# Fitting a nanobody to the helices of a DUF3885 protein

How can a binder cover nonpolar side chains when charged ones lie right beside them? This site on a DUF3885 domain-containing protein from Cytophagales mixes leucines, valine and aromatic rings with lysines, arginines and aspartates, mostly along helices. A binder has to shield the greasy parts from water while leaving the charges solvated or paired.

Target sequence: MTVYPSKEWNKAQLKQHLIVIDHHLHEAAFNRNAPYTNVTQSLFIELLSLEGDLLQQAEQAGKRIDFLDEVGSNGKIQDITSLIYSMRQSVYNFNANRHTHENITVLVPDLNHFYGAGNGYFPNGLFFVCDHEDELAFFVGQDRIYFYRHLVRAFNEARTYLLATLNEQ

Starting nanobody: QVQLVESGGGLVQPGGSLRLSCVDSRSTSNPYDTNWYRQAPGKERELVAALYGNGAIFYADSVKGRFTISRDNAKNTVYLQMRDLKPEDTAVYYCNLLYSVLDEDGPWGQGTQVTVSS

Structure prediction before any mutation:
């Protein structure tokens, strides 16, 4: 079930959400030398949800954030907005399915990360390619998202538009 | 808004170098995030380099190894050092300085033109 808040944010609500997303984007867990832990995973999952909400607000306000540079396209993924929505939904579906199996608390097994350039296989057997030595990538299944080129960029583009466009209330 | 001013552009031959500068005359403090964008005619503005508040640096693939973003806090000036310039680098370059996450990102300057042609 995907029930979104139906109301457009006012500027005060926008600013509150921007502060929260900004704090997530500056977490030390996303730094080059940081270990990947349950905290890193939780922060990434929250970031997907928070940025998805932000991108929905931008689209409702008249500007879908739609760049596709290095966004892996398919029938459902056409731009960065659809990538973030798809990844958020995949994480939600995995957690919902896991709740049907009692007494199991594990990391999301299809959630992976890689810092740097390279290719190979994750321990869960998924093949990956990462193209940038200075980039952090997250994977939900086979879908890849870059931290700086994608998450930070999408945040900045949506924020720029919304701050300029929403009326003070 | 007033006074975010980019400078240092010009006409250069392929392989040349330019150093772009960006000053925000309204500000007395260090930026939160520093971004350089470029826009070629008929294309959308693209991020080419960023210096983020957490110390991370981003470069677009097309400029990696050739461009360097930096800041001189004593002069309150942000730089983009461009080396080994190529015709595809021809664009208007804009800096974008944010002093909080809540800044309206609307103060774009006029930009500075970089033209690379033989």
């Amino acid at each position: 079930m995907t029930v979104y808040p139906s109301k457009e944010w006012n500027k005060a609500q926008l600013k509150q959400h921007l502060i929260v997303i900004d704090h997530h984007l500056h977490e030390a867990a996303f730094n080059r030398n940081a270990p990947y832990t349950n905290v890193t995973q939780s922060l990434f999952i929250e970031l997907l949800s928070l940025e998805g909400d932000l991108l929905q607000q931008a689209e409702q306000a008249g500007k879908r954030i739609d760049f596709l540079d290095e966004v892996g396209s398919n029938g459902k993924i056409q731009d960065i907005t659809s990538l973030i929505y798809s990844m958020r939904q995949s994480v939600y579906n995995f957690n919902a399915n896991r709740h049907t199996h009692e007494n199991i608390t594990v990391l999301v097994p299809d959630l992976n990360h890689f810092y740097g350039a390279g290719n190979g296989y994750f321990p869960n057997g998924l093949f990956f390619v990462c193209d940038h030595e200075d980039e952090l990538a997250f994977f939900v299944g086979q879908d890849r998202i870059y931290f700086y080129r994608h998450l930070v960029r999408a945040f900045n583009e949506a924020r720029t538009y919304l701050l300029a466009t929403l009326n003070e209330q | 808004q007033v006074q975010l001013v980019e400078s240092g552009g010009g006409l250069v031959q392929p392989g040349g170098s330019l150093r772009l500068s960006c000053v925000d005359s309204r500000s007395t403090s260090n930026p939160y995030d520093t971004n350089w964008y470029r826009q070629a005619p008929g294309k959308e503005r693209e991020l080419v380099a960023a210096l983020y508040g957490n110390g991370a640096i981003f470069y677009a693939d097309s400029v990696k190894g050739r461009f360097t973003i930096s800041r001189d806090n004593a002069k309150n000036t942000v730089y983009l050092q461009m080396r080994d310039l190529k015709p595809e680098d021809t664009a208007v370059y804009y800096c974008n300085l944010l002093y909080s996450v809540l800044d309206e990102d609307g103060p774009w300057g006029q930009g500075t033109q970089v033209t690379v042609s033989s």

All structures and outcomes here come from computed predictions, not from measurements. Residues are numbered sequentially along each chain, without an antibody numbering scheme, and belong to the nanobody unless identified as the target's. Each variant is made from, and compared with, the best design so far, called the reference.

## 1. T34A

What does T34A do in CDR1? It comes out ahead in the prediction and becomes the reference. Neither threonine nor alanine keeps a contact with the target. Elsewhere, Y52 meets target N156, and N54 and A56 meet target V152, while Y32 leaves target H26. The benefit is probably indirect, perhaps through how the neighbouring loops settle.

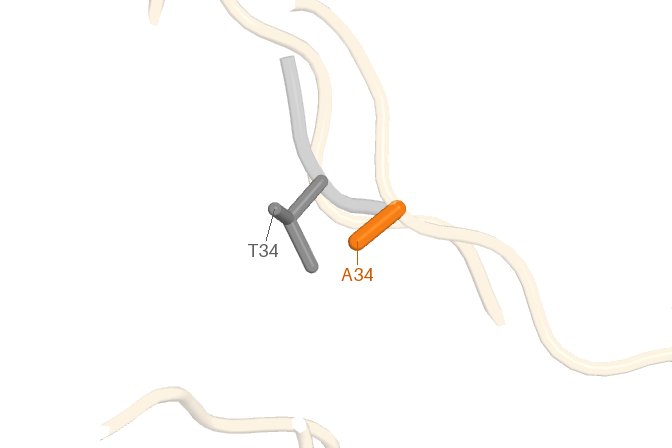
T34A, with the old side chain gray and the new one orange; target residues, blue in close-ups, are too distant to appear here. These views use one predicted model apiece and draw its polar contacts as dashes; the text goes by what most predictions agree on, which may be fewer bonds.

## 2. D103E

What happens when D103E lengthens an acidic side chain in CDR3? Predicted affinity is lower, so D103 stays. The aspartate only grazes target R159 and L163, whereas E103 forms a backbone hydrogen bond with target R159. However, the binder shifts, and D33 loses its salt bridge to that arginine. Y52 and N54 also part from target N156 and V152, respectively. These losses plausibly outweigh the new bond.

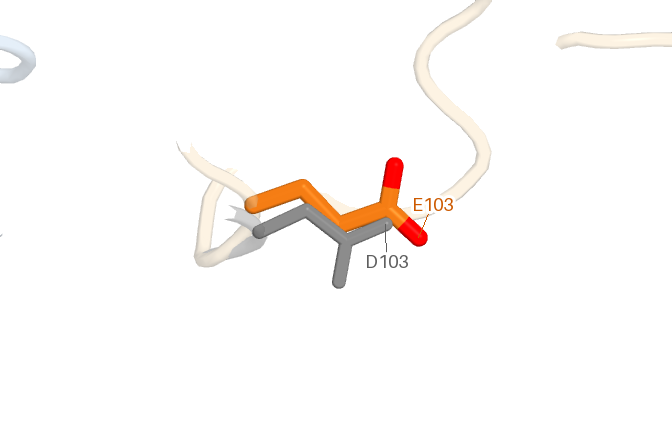
D103E, with no target residue near enough to draw.

## 3. Y32W

How does the larger ring of Y32W fare? It comes out behind in the prediction and is dropped. Tryptophan preserves tyrosine's hydrogen bond and packing with target D22 and also reaches target H26. Yet the binder moves, gaining a salt bridge from D61 to target R149 but losing the one from D33 to target R159, along with some CDR2 packing. The extra bulk may fit only at its neighbours' expense.

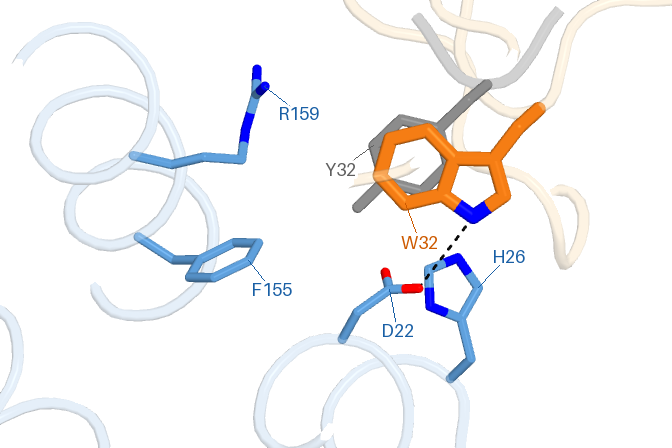
Y32W beside target D22, H26, F155 and R159.

## 4. G55Q and F58S

What follows from pairing G55Q with F58S in CDR2? Predicted affinity is much higher, and both edits enter the reference. Glutamine lies against target Y148, which glycine hardly reached, and serine retains phenylalanine's contact with target R153. Hydrogen bonds appear from D33 to target N156 and from Y52 to target H26, although the CDR2 contacts gained with T34A disappear. This variant alone cannot divide the credit between its edits.

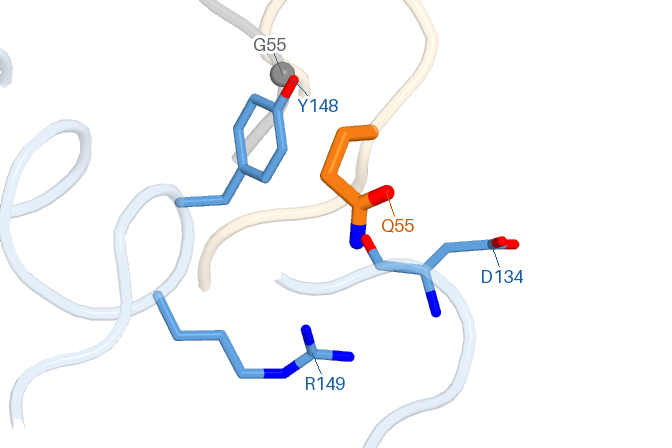
G55Q near target D134, Y148 and R149, with the old binder superimposed on the new pose.

## 5. G106P

Does stiffening CDR3 with G106P matter? The prediction is essentially level, and the reference keeps glycine. Neither residue has a lasting contact with the target. Nearby, E104 gains contact with target K11 and a salt bridge to target K15, but also approaches the negative charge of target E168, so the effects may cancel.

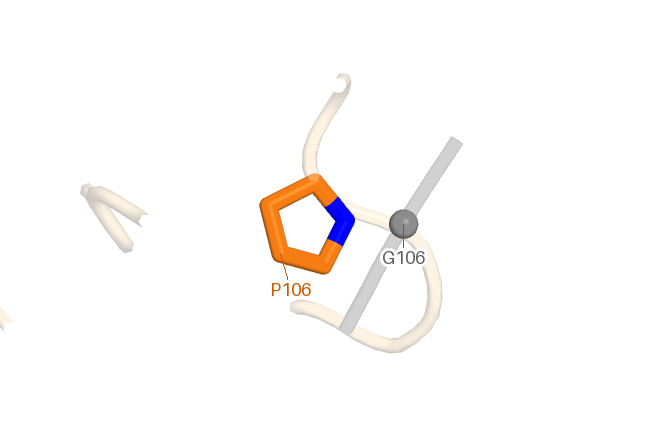
G106P, with no target residue within drawing range.

## 6. I57T and S58Y

How do I57T and S58Y perform together? The pair comes out behind in the prediction, and neither is kept. Threonine holds isoleucine's contacts with target Y148 and V152 but loses target R153. Tyrosine meets that arginine as serine did, and the hydrogen bond from D33 to target N156 vanishes. Less nonpolar surface at 57 or more bulk at 58 could be responsible.

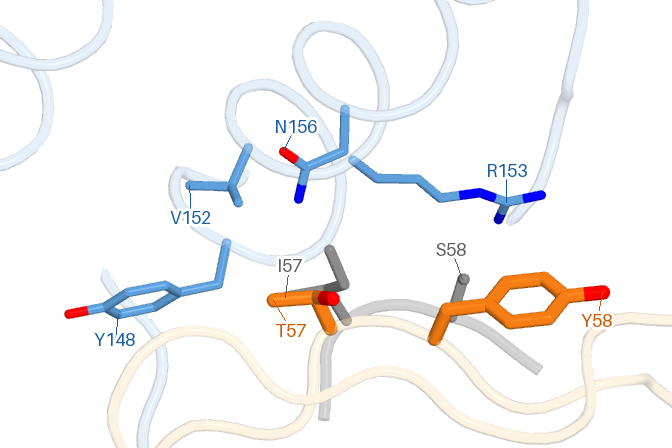
I57T and S58Y with target Y148, V152, R153 and N156.

## 7. T28I

What is the effect of T28I in CDR1? Predicted affinity is about the same, so the reference stands. Position 28 makes no persistent contact with the target in either form, and the added hydrocarbon apparently has nothing there to cover.

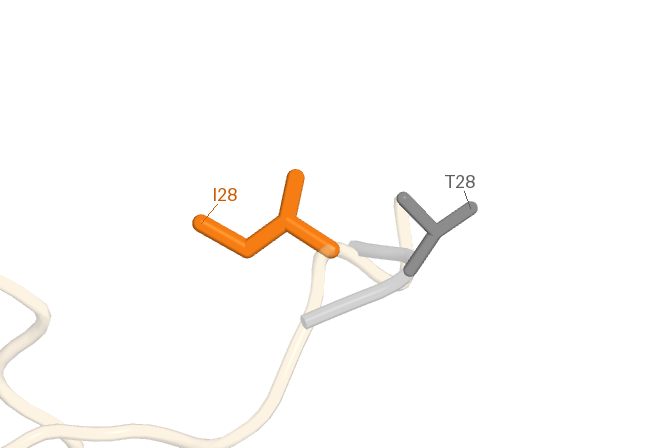
T28I, with no target residue close enough to show.

## 8. L102P

Where does L102P leave the design? It comes out far behind in the prediction, and leucine stays. L102 rests against target K15, L18 and I19, where its branched side chain suits the aliphatic surface. With proline, the binder cannot be placed reliably, so its contacts are unknown. Lost hydrophobic packing and a constrained CDR3 backbone are both plausible causes.

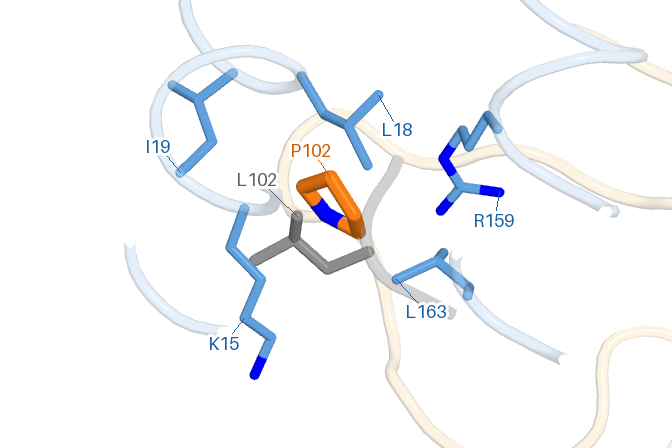
L102P with target K15, L18, I19, R159 and L163.

## 9. E104M

What comes of removing a CDR3 charge with E104M? Predicted affinity is lower, and the edit is discarded. Glutamate lies against target L163, while methionine touches target L163, A164 and N167. The broader contact brings no advantage, and the contacts do not explain the decline.

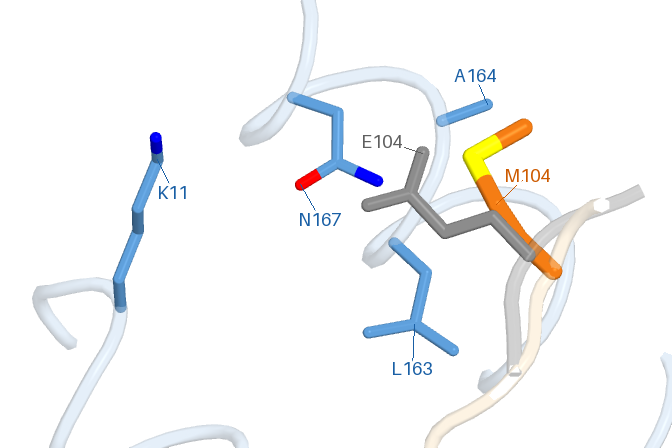
E104M beside target K11, L163, A164 and N167.

## 10. S100G

Does trimming CDR3 with S100G make a difference? The variant roughly ties with the reference in the prediction and is not adopted. Serine and glycine both merely brush target R159, which suggests that the hydroxyl contributes little.

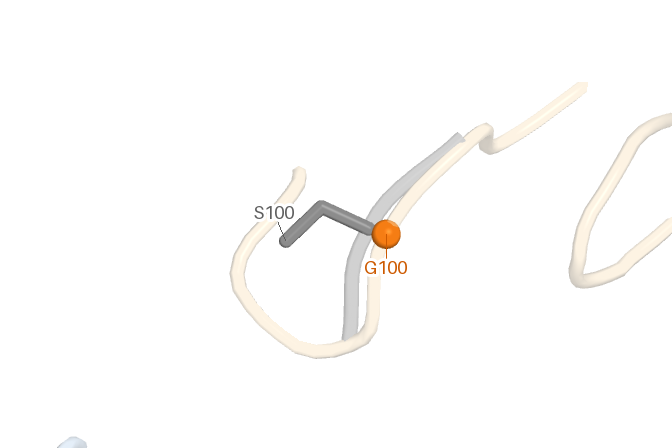
S100G, with no target residue near enough to include.

## 11. Q55G

What happens when Q55G restores the original glycine? Predicted affinity is much lower, so Q55 remains. Position 55 loses its hold on target Y148, and Y52 leaves that ring too. The hydrogen bonds from D33 to target N156 and from Y52 to target H26 also go. Because S58 is unchanged, this isolates the value of glutamine in this reference, where it seems to help seat CDR2 against the aromatic ring.

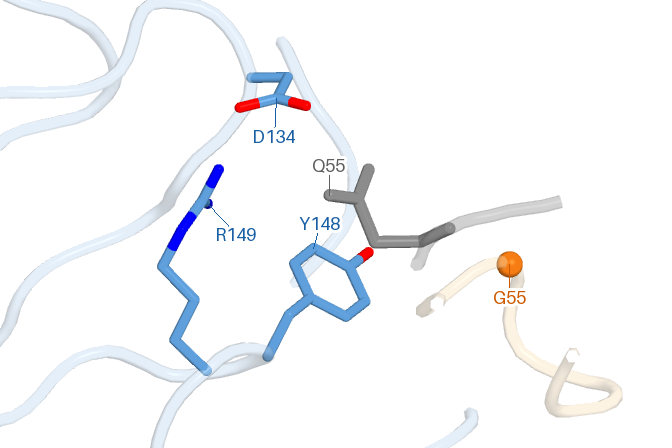
Q55G near target D134, Y148 and R149.

## 12. E104P

How does CDR3 respond to E104P? The variant comes out behind in the prediction, leaving the reference unchanged. Glutamate's packing against target L163 gives way to glancing contact with target L163 and N167. Proline may also restrict the loop. Lost packing cannot be the whole story at this position, since methionine keeps it and also falls behind.

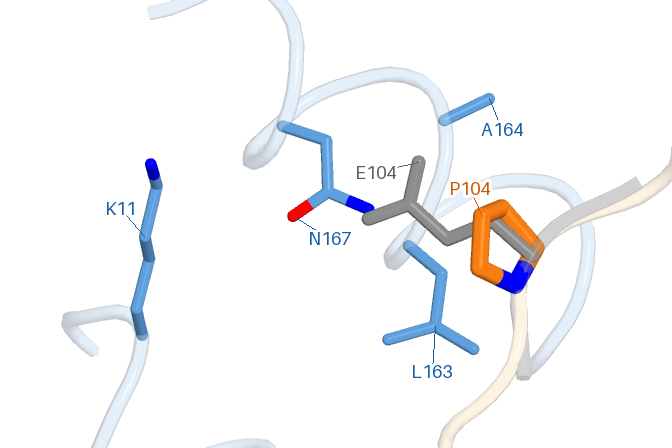
E104P beside target K11, L163, A164 and N167.

## 13. S58Y and D103E

What do S58Y and D103E do in combination? Predicted affinity is lower, and both are set aside. Y58 retains serine's contact with target R153, and E103, like aspartate, only skims target R159 and L163. As in variant 6, position 57 loses target R153 and D33 loses its hydrogen bond to target N156. That repetition suggests crowding by tyrosine, but S58Y is never tested alone, and D103E has already fallen behind by itself.

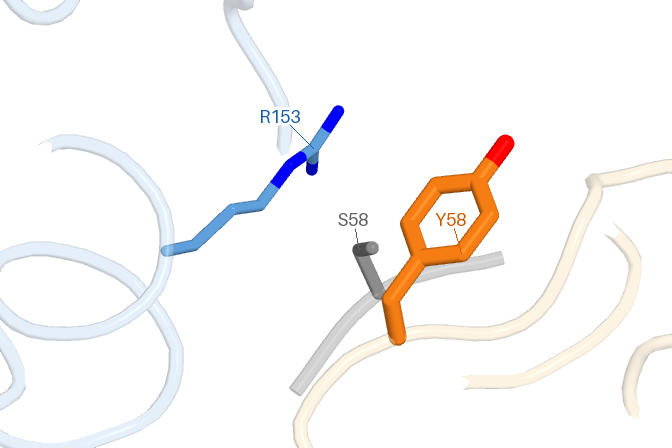
S58Y next to target R153.

## 14. L98R

What does L98R bring to CDR3? It comes out ahead in the prediction and joins the reference. Leucine scarcely reaches target R159, whereas the longer arginine donates a hydrogen bond to target T160. V101 also settles against target R159. These gains apparently outweigh both the closeness of R98 to that positively charged target residue and the loss of the hydrogen bond from Y52 to target H26.

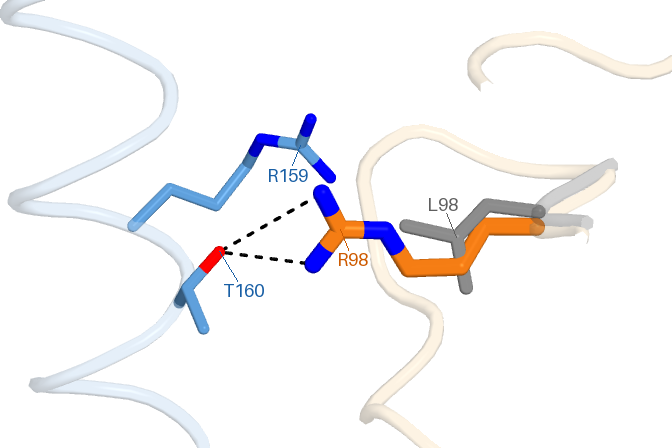
L98R with target R159 and T160.

## 15. E104V

How does the short, branched side chain of E104V compare? Predicted affinity is practically unchanged, and glutamate is retained. In this reference E104 forms a salt bridge with target K11 and leans on target L163. Valine keeps only the latter contact. The salt bridge therefore looks dispensable, or valine's nonpolar fit compensates for it.

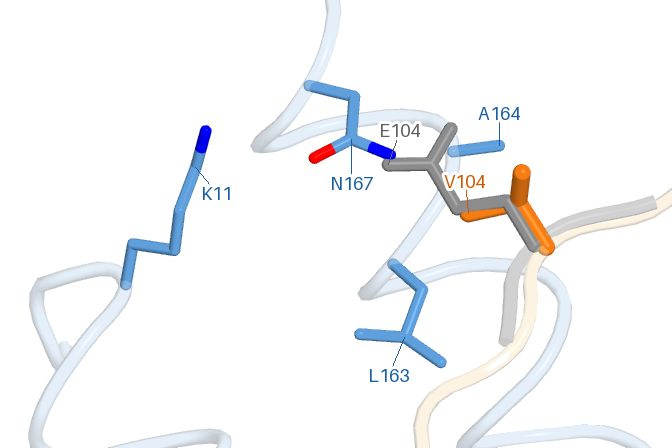
E104V beside target K11, L163, A164 and N167.

## 16. Y52N

What results when Y52N exchanges a ring for an amide? The variant comes out far behind in the prediction, so tyrosine stays. Y52 spans target Y148 and V152, but asparagine reaches only the valine, and I57 loses contact with both target residues. The ring probably covers this nonpolar patch while also supporting its CDR2 neighbour.

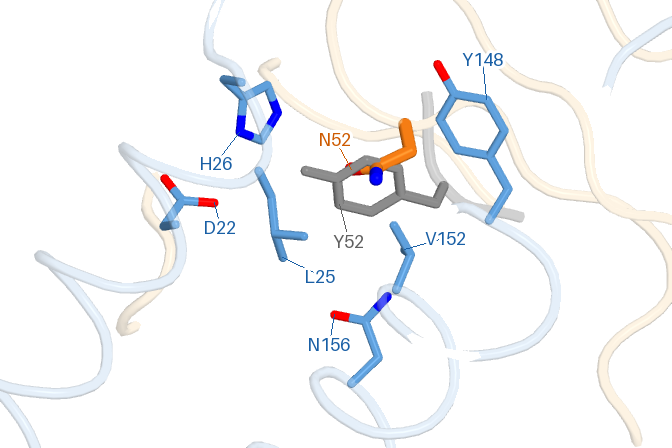
Y52N among target D22, L25, H26, Y148, V152 and N156.

## 17. Y52L and V101K

How does the design take Y52L together with V101K? Predicted affinity is much lower, and neither edit is carried forward. In the reference, Y52 covers target Y148 and V152, while V101 nestles among target D22, F155 and R159 and forms a backbone hydrogen bond with that arginine. The variant has no dependable modelled placement. Removing the ring, putting a long cation in valine's place, or both could be the cause.

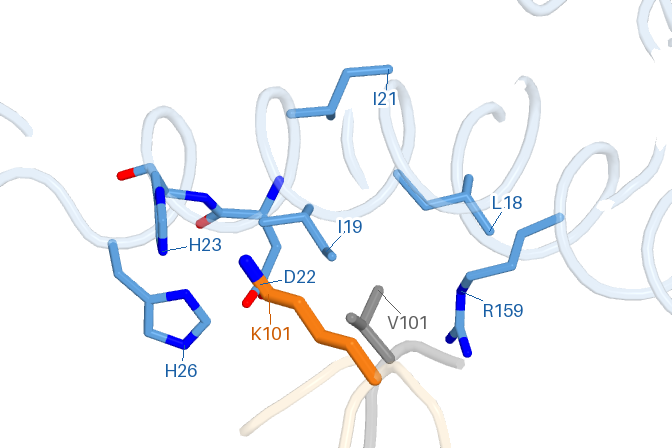
V101K overlaid on the earlier design's pose, with target L18, I19, I21, D22, H23, H26 and R159.

## 18. I57V and E104R

What is the joint effect of I57V and E104R? They come out far behind in the prediction, and the reference holds. Valine keeps target Y148 and V152 but lacks isoleucine's reach to target R153 and N156. Arginine touches target L163 and N167 but loses the salt bridge to target K11. New contacts from Y52 to target H26 and from V101 to target L18 do not rescue the pair. Either the shorter side chain or the reversed charge may be costly.

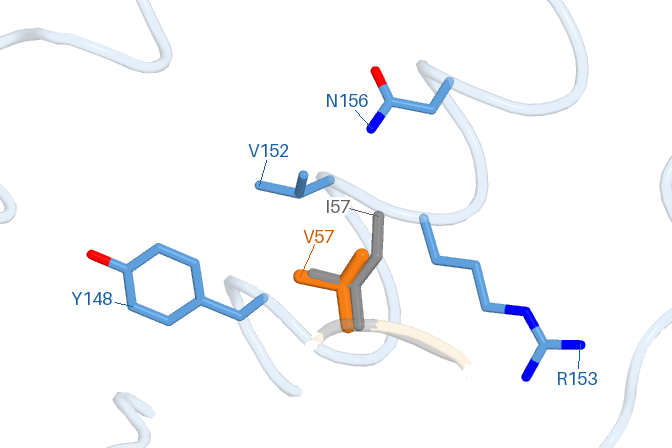
I57V with target Y148, V152, R153 and N156.

## The resulting design

The best design is variant 14, which carries T34A, G55Q, F58S and L98R. Its predicted affinity is much higher than that of the starting nanobody, and its interface is modelled with confidence.

Final nanobody: QVQLVESGGGLVQPGGSLRLSCVDSRSTSNPYDANWYRQAPGKERELVAALYGNQAISYADSVKGRFTISRDNAKNTVYLQMRDLKPEDTAVYYCNLRYSVLDEDGPWGQGTQVTVSS

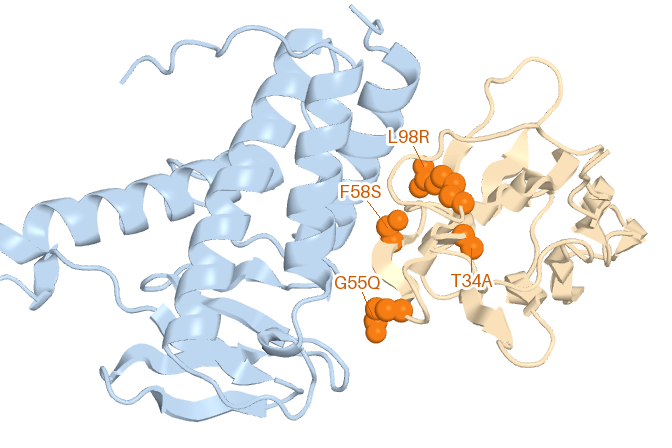
The whole final complex, with the target pale blue, the binder pale orange and side chains that differ from the start as orange spheres.

## What does this target want from a binder?

In CDR2, the predictions favor good coverage of target Y148 and V152: an aromatic ring at 52, glutamine at 55 and isoleucine at 57, which extends to target R153 and N156. A small serine at 58 fits this arrangement, although the evidence for 57 and 58 comes only from paired edits.

In CDR3, they favor aliphatic side chains at 101 and 102, with valine beside target F155 and leucine against target L18 and I19, plus arginine at 98 to hydrogen bond with target T160. Glutamate and valine serve about equally at 104. In CDR1, they favor Y32 hydrogen bonded to target D22, D33 paired with target R159, and alanine at 34, which seems to act indirectly.

The predictions argue against proline at 102 or 104, methionine at 104, glycine at 55, asparagine at 52, and enlarging Y32 or D103. An added contact deserves caution when it moves the binder and breaks others, especially those that D33 makes with the target.